The target is TusB from Alteromonadaceae, a subunit of a sulfurtransferase complex. The binder is an antibody Fv, with VH and VL each numbered sequentially. Every structure and binding outcome here comes from computation, not measurement.

Target sequence: MIVNITQSHLAPSQLAFLQLLNEDDIIIFRADGVYAYAELIKSLSKPNSLTLKEDCLARGINGAHSVTMSELIKLQQTHQQWITL

Starting design: VH: EVQLQESGPSLVKPSQTLSLTCSVTGDSIKSGFWNWIRKFPGNKLEYMGYILVHDFTLYNPSLKSRISITRDTSKNQYYLQLNSVTTEDTATYYCARLSQTGENNYWGQGTTLTVSS VL: DVLMTQTPLSLPVSLGDQASISCRSSQSLSGSDGEALLEWYLQKPGQSPKLLIYKVSNRASGVPDRFSGSGSGTDFTLKISRVEAEDLGVYYCFQKTFGPFTFGAGTKLELK

Modelled complex:
């Protein structure tokens, strides 16, 4: 599963959902979700977090493992389900 | 404790393919970012790239046409291939597990590979 | 690519001296909401790099308090308050804010 985080703040039910993700799931911080990255990465046990480079640069956010949109498109070839929070 | 160990040949001829193995113990490579870094003569370090779940890879653009990073999760190993090597690829190669934002970084001991006729 | 410029490239010292190493990035690593993802490593001869400092100023576990990091924007500094023999080696700054990740050229801390 690939989970897009596009909001700067998540509801408690959305945070609980993130804790249920499997070791092969990916979390992608994009749009205003890049503001949530610094706080959420501290509490998440999932090591598979990416940030969208364009959205980080536009907002002045420091995201480790930033990827461009063209690099991110390679994940579409994995046939994973994509959801947005 | 997570441990990484590089293995492979110490000598490769120009125009051949460099192939290295990183063997990992103490953690599963099924998730997380598994990296390759090299150190040239003269002590310069270069980040080469990583492999992630679903074989998603990201490469340093300077190497993109020559580099391939793959993994075998059943052996808990990941691999580096570098095609069409020249003497400029002579370096010590490290595999590493790097934290995204914290201090949990684990490096292999490194393996020196020489490209020479 | 973000260029990381370290100065000096060689730093001869006597044991007990204070040492200071500068790292300058070609673009700002500081964001509006977060610290720069700027790290410092020490590599001793025959060893792999060891993390000293992460996120500019946080000491890694087991790193003595004589090591301190500071800086923001494009300018970052590693200080060693009293150099000991075990501190000799090559120091690298490393940025993970922008891909591809880049290292400084290294600073060799060595005895006079």

Binder residues carry a VH or VL label; unlabelled residues are the target's. The site includes an acidic loop at Glu23 and Asp24, a hydrophobic patch of Leu50, Val67 and Leu75, and a loop from Gly60 through His65. The starting design is the first working design.

VH p.Phe33Leu with VH p.Phe56Leu: keep or toss?

Result: Toss; predicted binding worsens greatly. VH Phe33 in CDR-H1 rests against Leu50 and His65, while VH Phe56 in CDR-H2 covers the hydrophobic patch and Glu71. With both rings gone, no reliable pose emerges. Leucine may be too small to replace them, though the mutations cannot be judged separately.

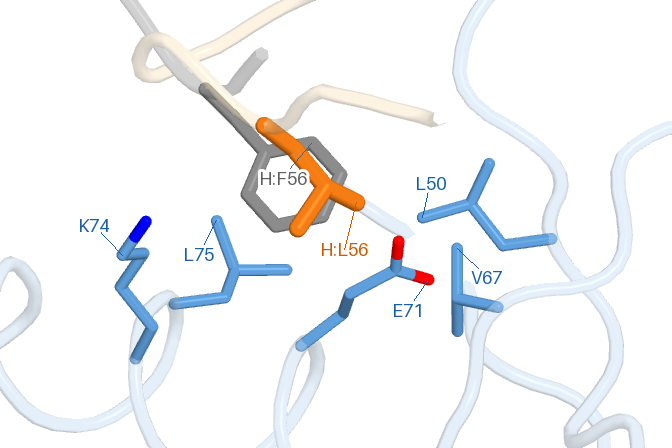
VH p.Phe56Leu near Leu50, Val67 and Leu75, with the old side chain gray, the new one orange and target residues blue. Here and below, any dashes link polar atoms that lie close in one sampled model; some don't hold up in repeat predictions, and the text doesn't count them.

What would you expect from VH p.Phe33Leu and p.Leu52Gly with VL p.Asp33Val and p.Gly34Ser?

Result: Expect much weaker binding. The model cannot place this candidate with confidence. VH Phe33 and VH Leu52 both touch Leu50, so shrinking them together could leave a hollow. In CDR-L1, VL Asp33 normally meets Ile61, and VL Gly34 only grazes Asn62.

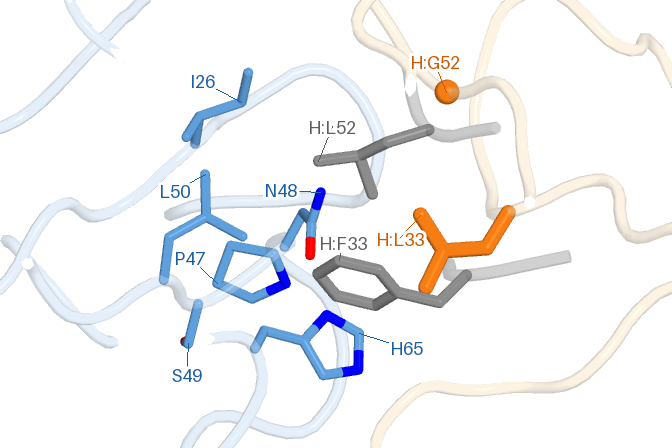
VH p.Phe33Leu and p.Leu52Gly near Asn48, Leu50 and His65.

Would a candidate with VH p.Phe33Tyr and VL p.Leu29His beat the working design?

Result: Probably not; it is predicted to fall short. The tyrosine keeps His65 but loses Leu50, perhaps because its hydroxyl fits poorly there. VL residue 29 loses its backbone hydrogen bond to Asn62, and VL Ser32 its bond to Gly60. Either mutation could be responsible.

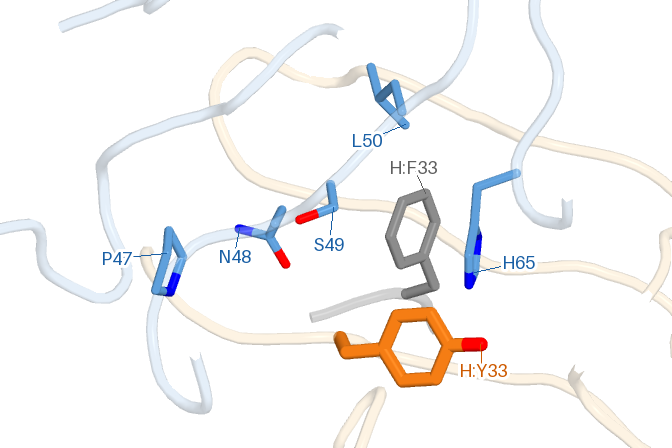
VH p.Phe33Tyr near Leu50 and His65.

Does VL p.Leu37Arg weaken the interaction?

Result: Yes, the predicted interaction weakens sharply. VL Leu37 in CDR-L1 sits against Ala64, and with arginine no dependable pose remains. A long, charged side chain probably cannot be accommodated at this small nonpolar contact.

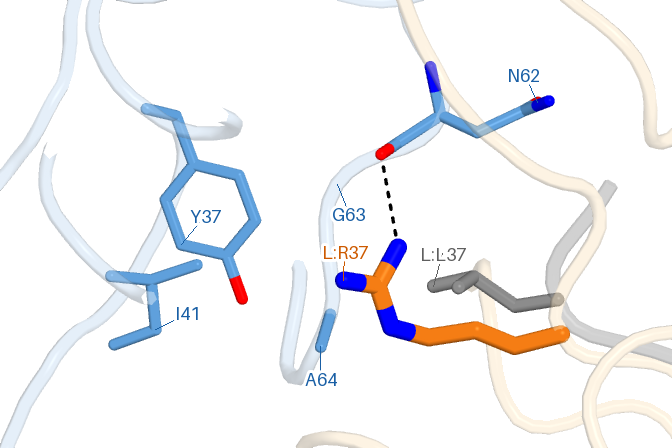
VL p.Leu37Arg near Tyr37, Ile41 and Ala64.

After VH p.Val53Ser, does binding go down?

Result: No, predicted binding goes up. In CDR-H2, the valine merely leans on Asp24, Ile26 and Asn48, whereas serine hydrogen-bonds to the Asp24 backbone. A small hydroxyl seems to suit this polar edge. VL Thr97 and VL Gly99 also gain backbone bonds to Ser66, although VH Tyr50 and VH Gln100 give up interactions with His65. This becomes the working design.

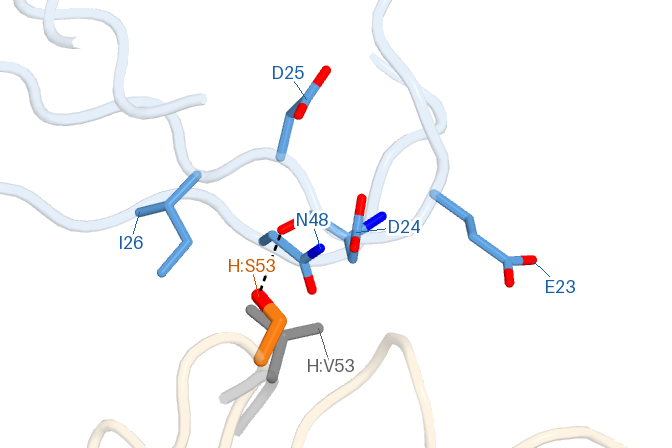
VH p.Val53Ser near Asp24, Ile26 and Asn48.

VH p.Lys30Arg with VH p.His54Lys: keep or toss?

Result: Keep; predicted binding improves. In CDR-H1, VH Lys30 hardly reaches Glu23 and Asp24, but arginine forms salt bridges with both. In CDR-H2, VH Lys54 trades the histidine's bond to the Asp24 backbone for salt bridges with Asp24 and Asp25 and a hydrogen bond to Gln80. Well-placed positive charge plausibly complements this acidic loop, though each mutation's share is unknown. Both join the working design.

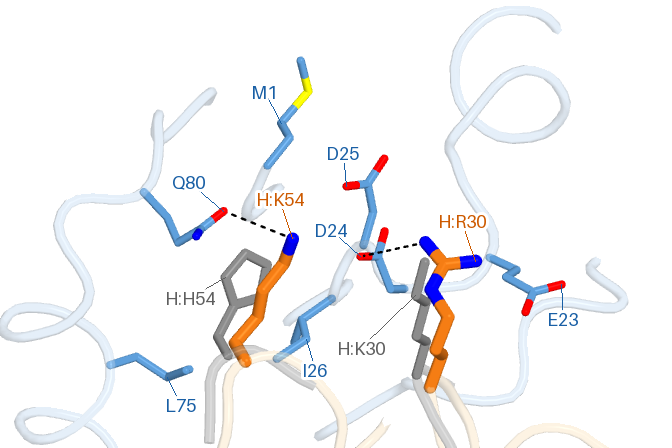
VH p.His54Lys and p.Lys30Arg near Glu23, Asp24, Asp25 and Gln80.

What would you expect if VL p.Glu35Asn were applied?

Result: Expect weaker binding. VL Glu35 in CDR-L1 has no lasting contact, and the asparagine's backbone gains a hydrogen bond to Asn62. Across the interface, however, VH Lys54 loses Asp24 and its bond to Gln80, and VH Lys64 approaches the like-charged Lys74. These distant changes may outweigh the local gain.

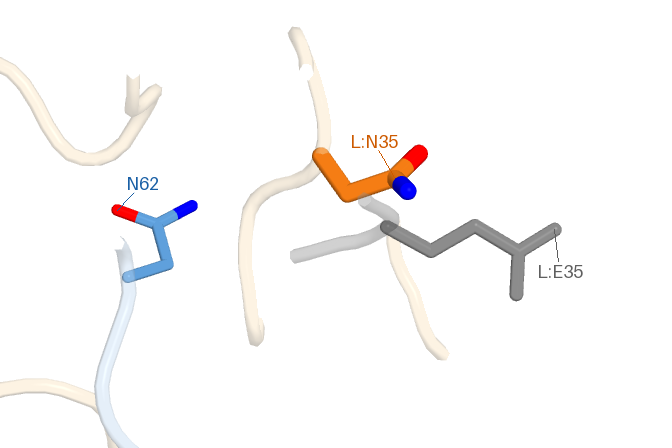
VL p.Glu35Asn near Asn62.

Would VH p.Phe56Ile with VL p.Gly31Asp, p.Thr97Leu and p.Phe101Tyr outdo the working design?

Result: Probably not; it is predicted to fall far short. The pose shifts, and VH Ile56 retains only Leu75 of the ring's partners. VL Asp31 loses the glycine's backbone bond to Asn62, and VL Leu97 in CDR-L3 loses the threonine's bonds to Ser66. VL Tyr101 does add a hydrogen bond to His65, but its effect cannot be separated from the rest.

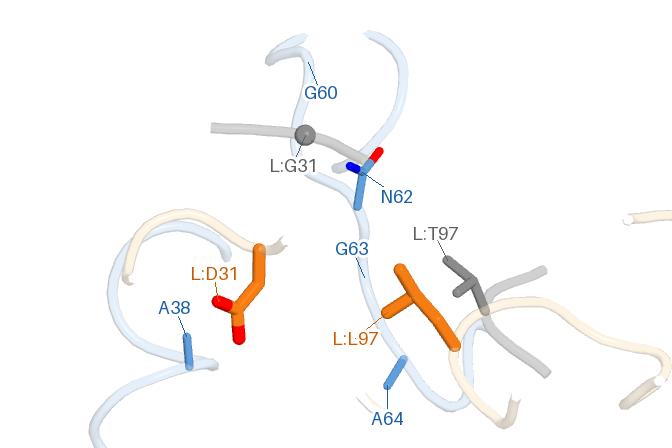
VL p.Thr97Leu and p.Gly31Asp near Ala38, Asn62, Gly63 and Ala64.

Does VH p.Phe33Val loosen the interaction?

Result: Yes, considerably, in the prediction. Valine still touches His65 but misses Leu50, as now does VH Leu52. VH Ser53 also loses its bond to Asp24. This lone mutation suggests that the ring both spans Leu50 and His65 and steadies the neighbouring CDR-H2.

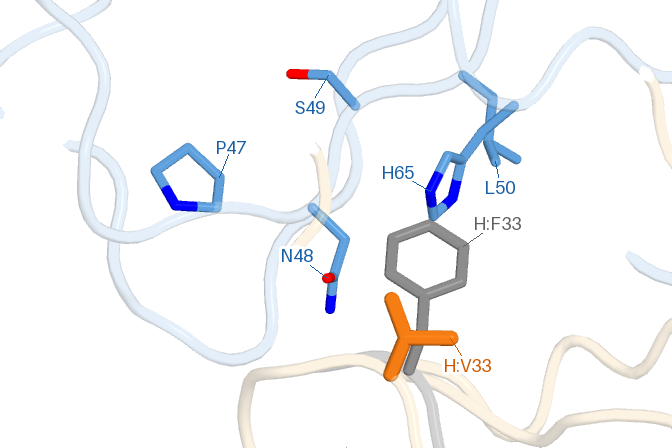
VH p.Phe33Val near Leu50 and His65.

With VH p.Ser31Lys and p.Ser53Gly plus VL p.Asp33Phe and p.Lys96Leu, does binding go down?

Result: Yes, predicted binding drops steeply. VH Gly53 lacks the hydroxyl that bonds to Asp24 and Asn48, and VH Lys54 loses its salt bridges. VL Phe33 lies against Tyr35 and Ile61 but cannot make the aspartate's bonds to the Asn62 and Gly63 backbone. VH residue 31 still touches Glu23, and VL residue 96 remains marginal. The lost polar contacts are the likeliest cause.

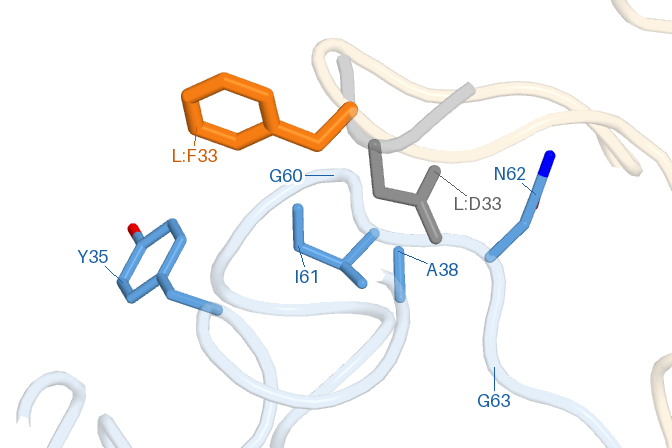
VL p.Asp33Phe near Tyr35, Ile61, Asn62 and Gly63.

VH p.Phe33Ser: keep or toss?

Result: Toss; predicted binding is far worse. Serine gives up Leu50 and only brushes Asn48 and His65. As with valine, VH Ser53 loses its bond to Asp24 and VH Lys54 its salt bridge to Asp25. Small side chains, polar or not, apparently leave this space underfilled.

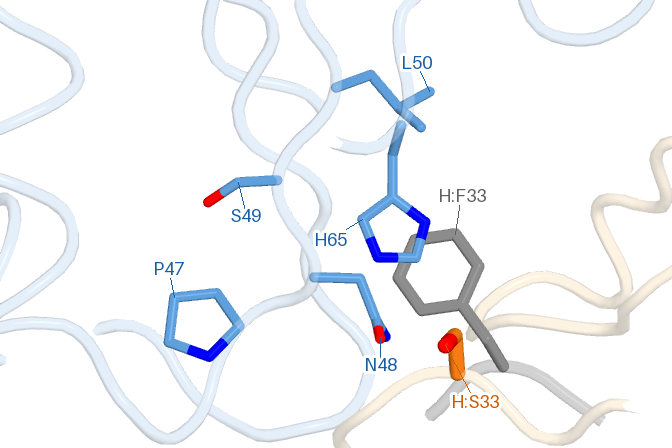
VH p.Phe33Ser near Asn48, Leu50 and His65.

What would you expect from VH p.Gly32Met?

Result: Expect binding to weaken. Methionine preserves this CDR-H1 position's backbone bond to Asn48 and adds contact with Lys46. Yet VH Arg30 loses its salt bridge to Asp24, and VL Gly31 its bond to Asn62. The added bulk may nudge the binder out of alignment.

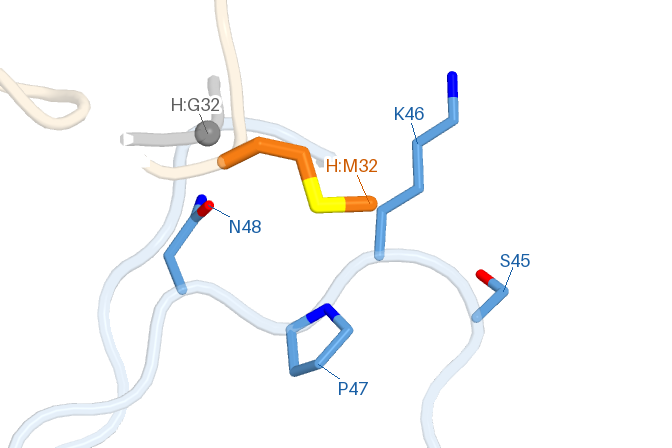
VH p.Gly32Met near Lys46, Pro47 and Asn48.

Would VL p.Gly34Gln, p.Glu35Asn, p.Thr97Asn and p.Phe101Tyr together beat the working design?

Result: Most likely, yes; predicted binding is stronger. VL Asn35 touches Ala38 and hydrogen-bonds with Asn62 and Gly63. VL Asn97 keeps the threonine's bonds to Ser66 and adds bonds to the Gly63 and His65 backbone. VL Tyr101 gains a hydrogen bond to His65 on top of the ring's packing, while VL Gln34, like the glycine, makes no stable contact.

Neutral polar groups seem well matched to this loop's exposed backbone. No single mutation earns the credit, and since VL p.Glu35Asn alone scores worse, context appears to matter. All four enter the working design.

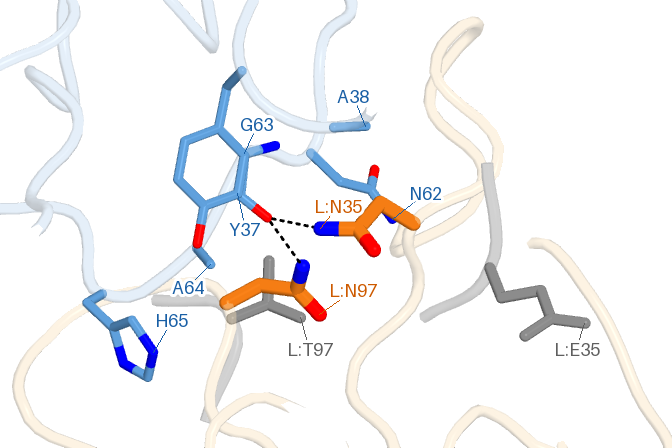
VL p.Thr97Asn and p.Glu35Asn near Ala38, Asn62, Gly63 and His65.

Does VL p.Asp33Asn weaken the interaction?

Result: Yes, the modelled interaction weakens. The aspartate touches Ile61 and bonds to the Asn62 and Gly63 backbone; asparagine, though similar in size, holds none of these. VL Ser32 and VL Asn35 also lose contacts. The carboxylate probably accepts hydrogen bonds from backbone NH groups, anchoring this part of CDR-L1.

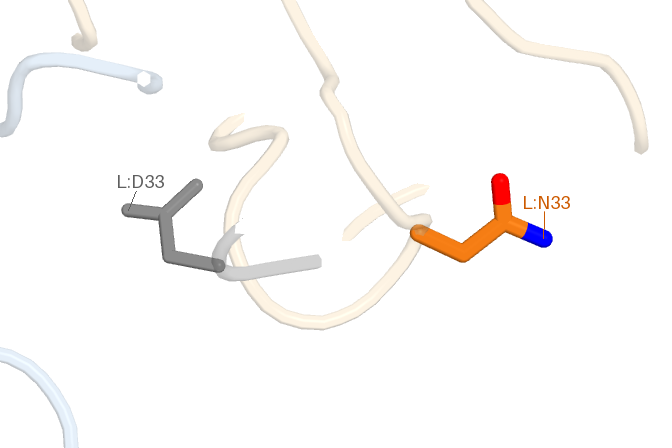
VL p.Asp33Asn, with the old binder laid onto the new pose and no target residue close enough to draw.

After VH p.Leu58Met with VL p.Gly31Asp, p.Asp33Ser and p.Phe98Tyr, does binding fall?

Result: Yes, predicted binding falls a long way. VL Ser33 disengages, and its neighbours lose the same contacts as with asparagine. In CDR-H2, VH Met58 gives up Val67 and scarcely meets Glu71. VL Tyr98 in CDR-L3 leaves Leu57 and bonds to Gly63, while VL Asp31 bonds to the Asn62 backbone. These new bonds apparently do not offset the losses.

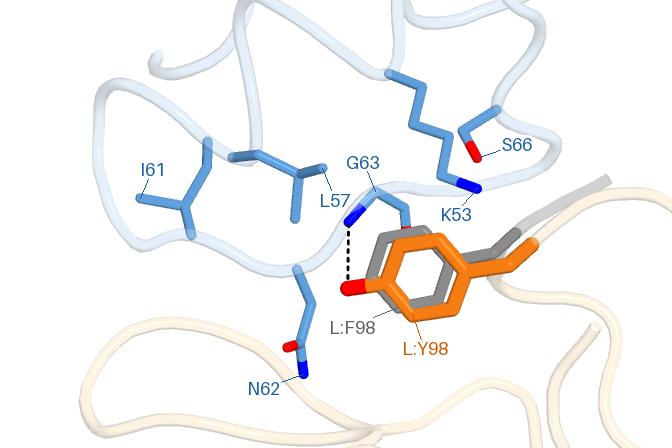
VL p.Phe98Tyr near Lys53, Leu57, Gly63 and Ser66.

VH p.Phe56His with VL p.Ser30Gln, p.Gly31Leu and p.Gly99Val: keep or toss?

Result: Toss; computed binding is much worse. The smaller, more polar VH His56 keeps Leu75 but loses Leu50 and Val67. VL Leu31 gains packing around Leu57 and Ile61, and VL Val99 against His65 and Val67, but each gives up a hydrogen bond. VL Gln30 stays out of contact, and VL Asp33 loses Ile61 and Asn62. The extra bulk may displace existing contacts.

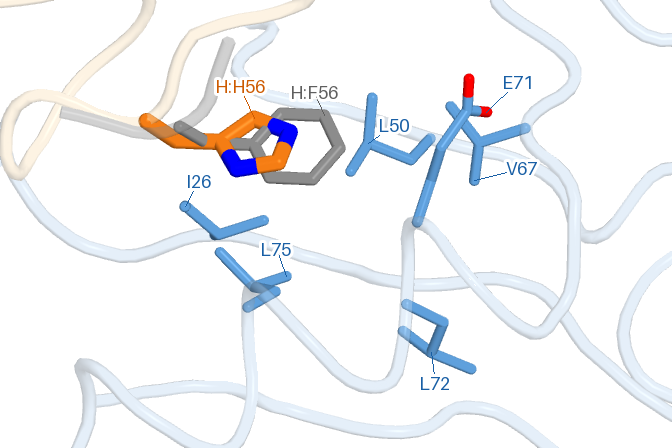
VH p.Phe56His near Leu50, Val67 and Leu75.

What would you expect from VH p.Ser28Gly, p.Lys54Glu and p.Gln100Lys with VL p.Ser32Thr?

Result: Expect far weaker binding. No trustworthy pose emerges, so any explanation rests on the old contacts. VH Glu54 would put negative charge beside Asp24 and Asp25, making repulsion a likely contributor. Also altered are VH Gln100 in CDR-H3, which bonds to the Pro47 backbone, VL Ser32, which pairs with Gly60, and the peripheral VH Ser28.

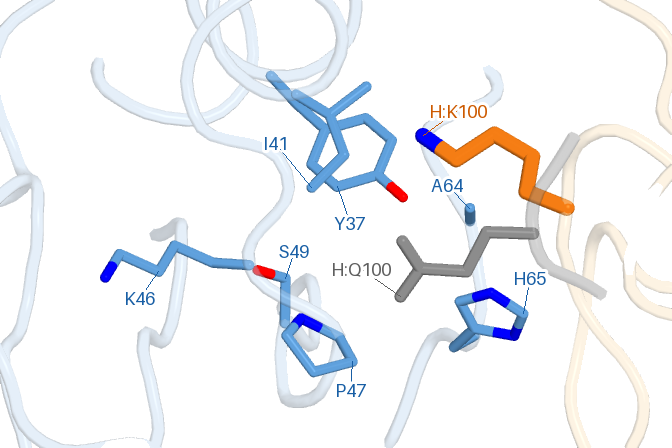
VH p.Gln100Lys near Pro47 and His65, with the candidate laid onto the earlier design's pose.

Would VH p.Phe33Leu with VH p.Phe56Ile surpass the working design?

Result: Probably not; it is predicted to trail far behind. Both rings that flank Leu50 are removed, and the model cannot settle on a pose. Hydrophobic character alone seems insufficient without their broad, flat shape.

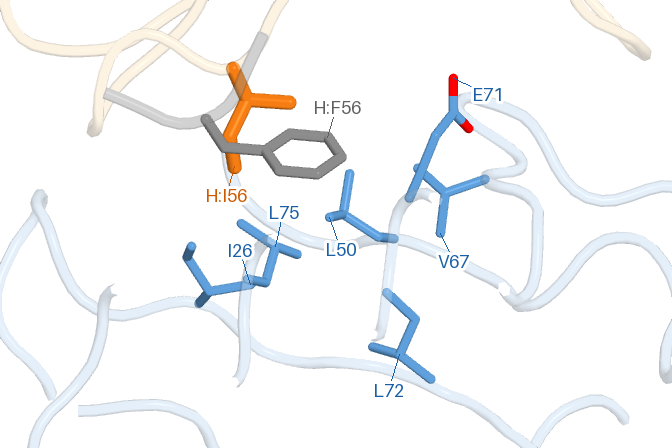
VH p.Phe56Ile near Leu50, Val67 and Leu75.

The best design overall carries VH p.Lys30Arg, p.Val53Ser and p.His54Lys with VL p.Gly34Gln, p.Glu35Asn, p.Thr97Asn and p.Phe101Tyr. Its predicted binding is far better than the starting design's, and its interface is modelled with confidence.

Final design: VH: EVQLQESGPSLVKPSQTLSLTCSVTGDSIRSGFWNWIRKFPGNKLEYMGYILSKDFTLYNPSLKSRISITRDTSKNQYYLQLNSVTTEDTATYYCARLSQTGENNYWGQGTTLTVSS VL: DVLMTQTPLSLPVSLGDQASISCRSSQSLSGSDQNALLEWYLQKPGQSPKLLIYKVSNRASGVPDRFSGSGSGTDFTLKISRVEAEDLGVYYCFQKNFGPYTFGAGTKLELK

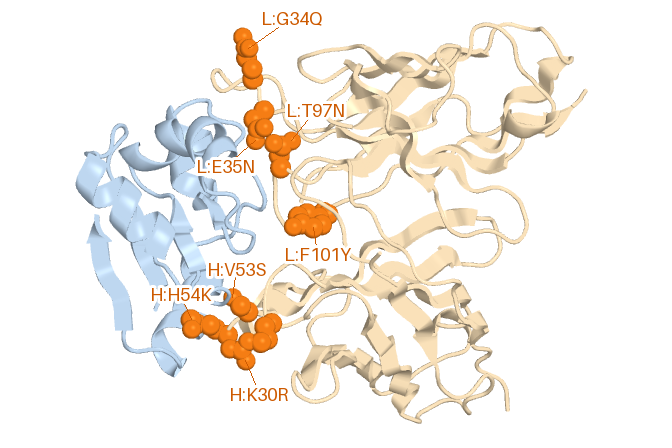
The final complex, with the target pale blue, the binder pale orange and side chains that differ from the start as orange spheres.

Around Leu50, the predictions favor phenylalanine at VH 33 and VH 56, supported by VH Leu52 and VH Leu58. The evidence is firmest for VH 33, since VH 56 changes only in combinations. At the acidic loop, they favor a small hydroxyl at VH 53 and the positive pair of VH Arg30 and VH Lys54.

Along the loop from Gly60 to Ser66, they favor hydrogen-bonding groups: the carboxylate of VL Asp33 and, as a set, VL Asn35, VL Asn97 and VL Tyr101. They argue against shrinking the VH rings, adding bulk at VH Gly32, replacing VL Leu37 with arginine, neutralizing VL Asp33 and, more tentatively, placing negative charge at VH 54.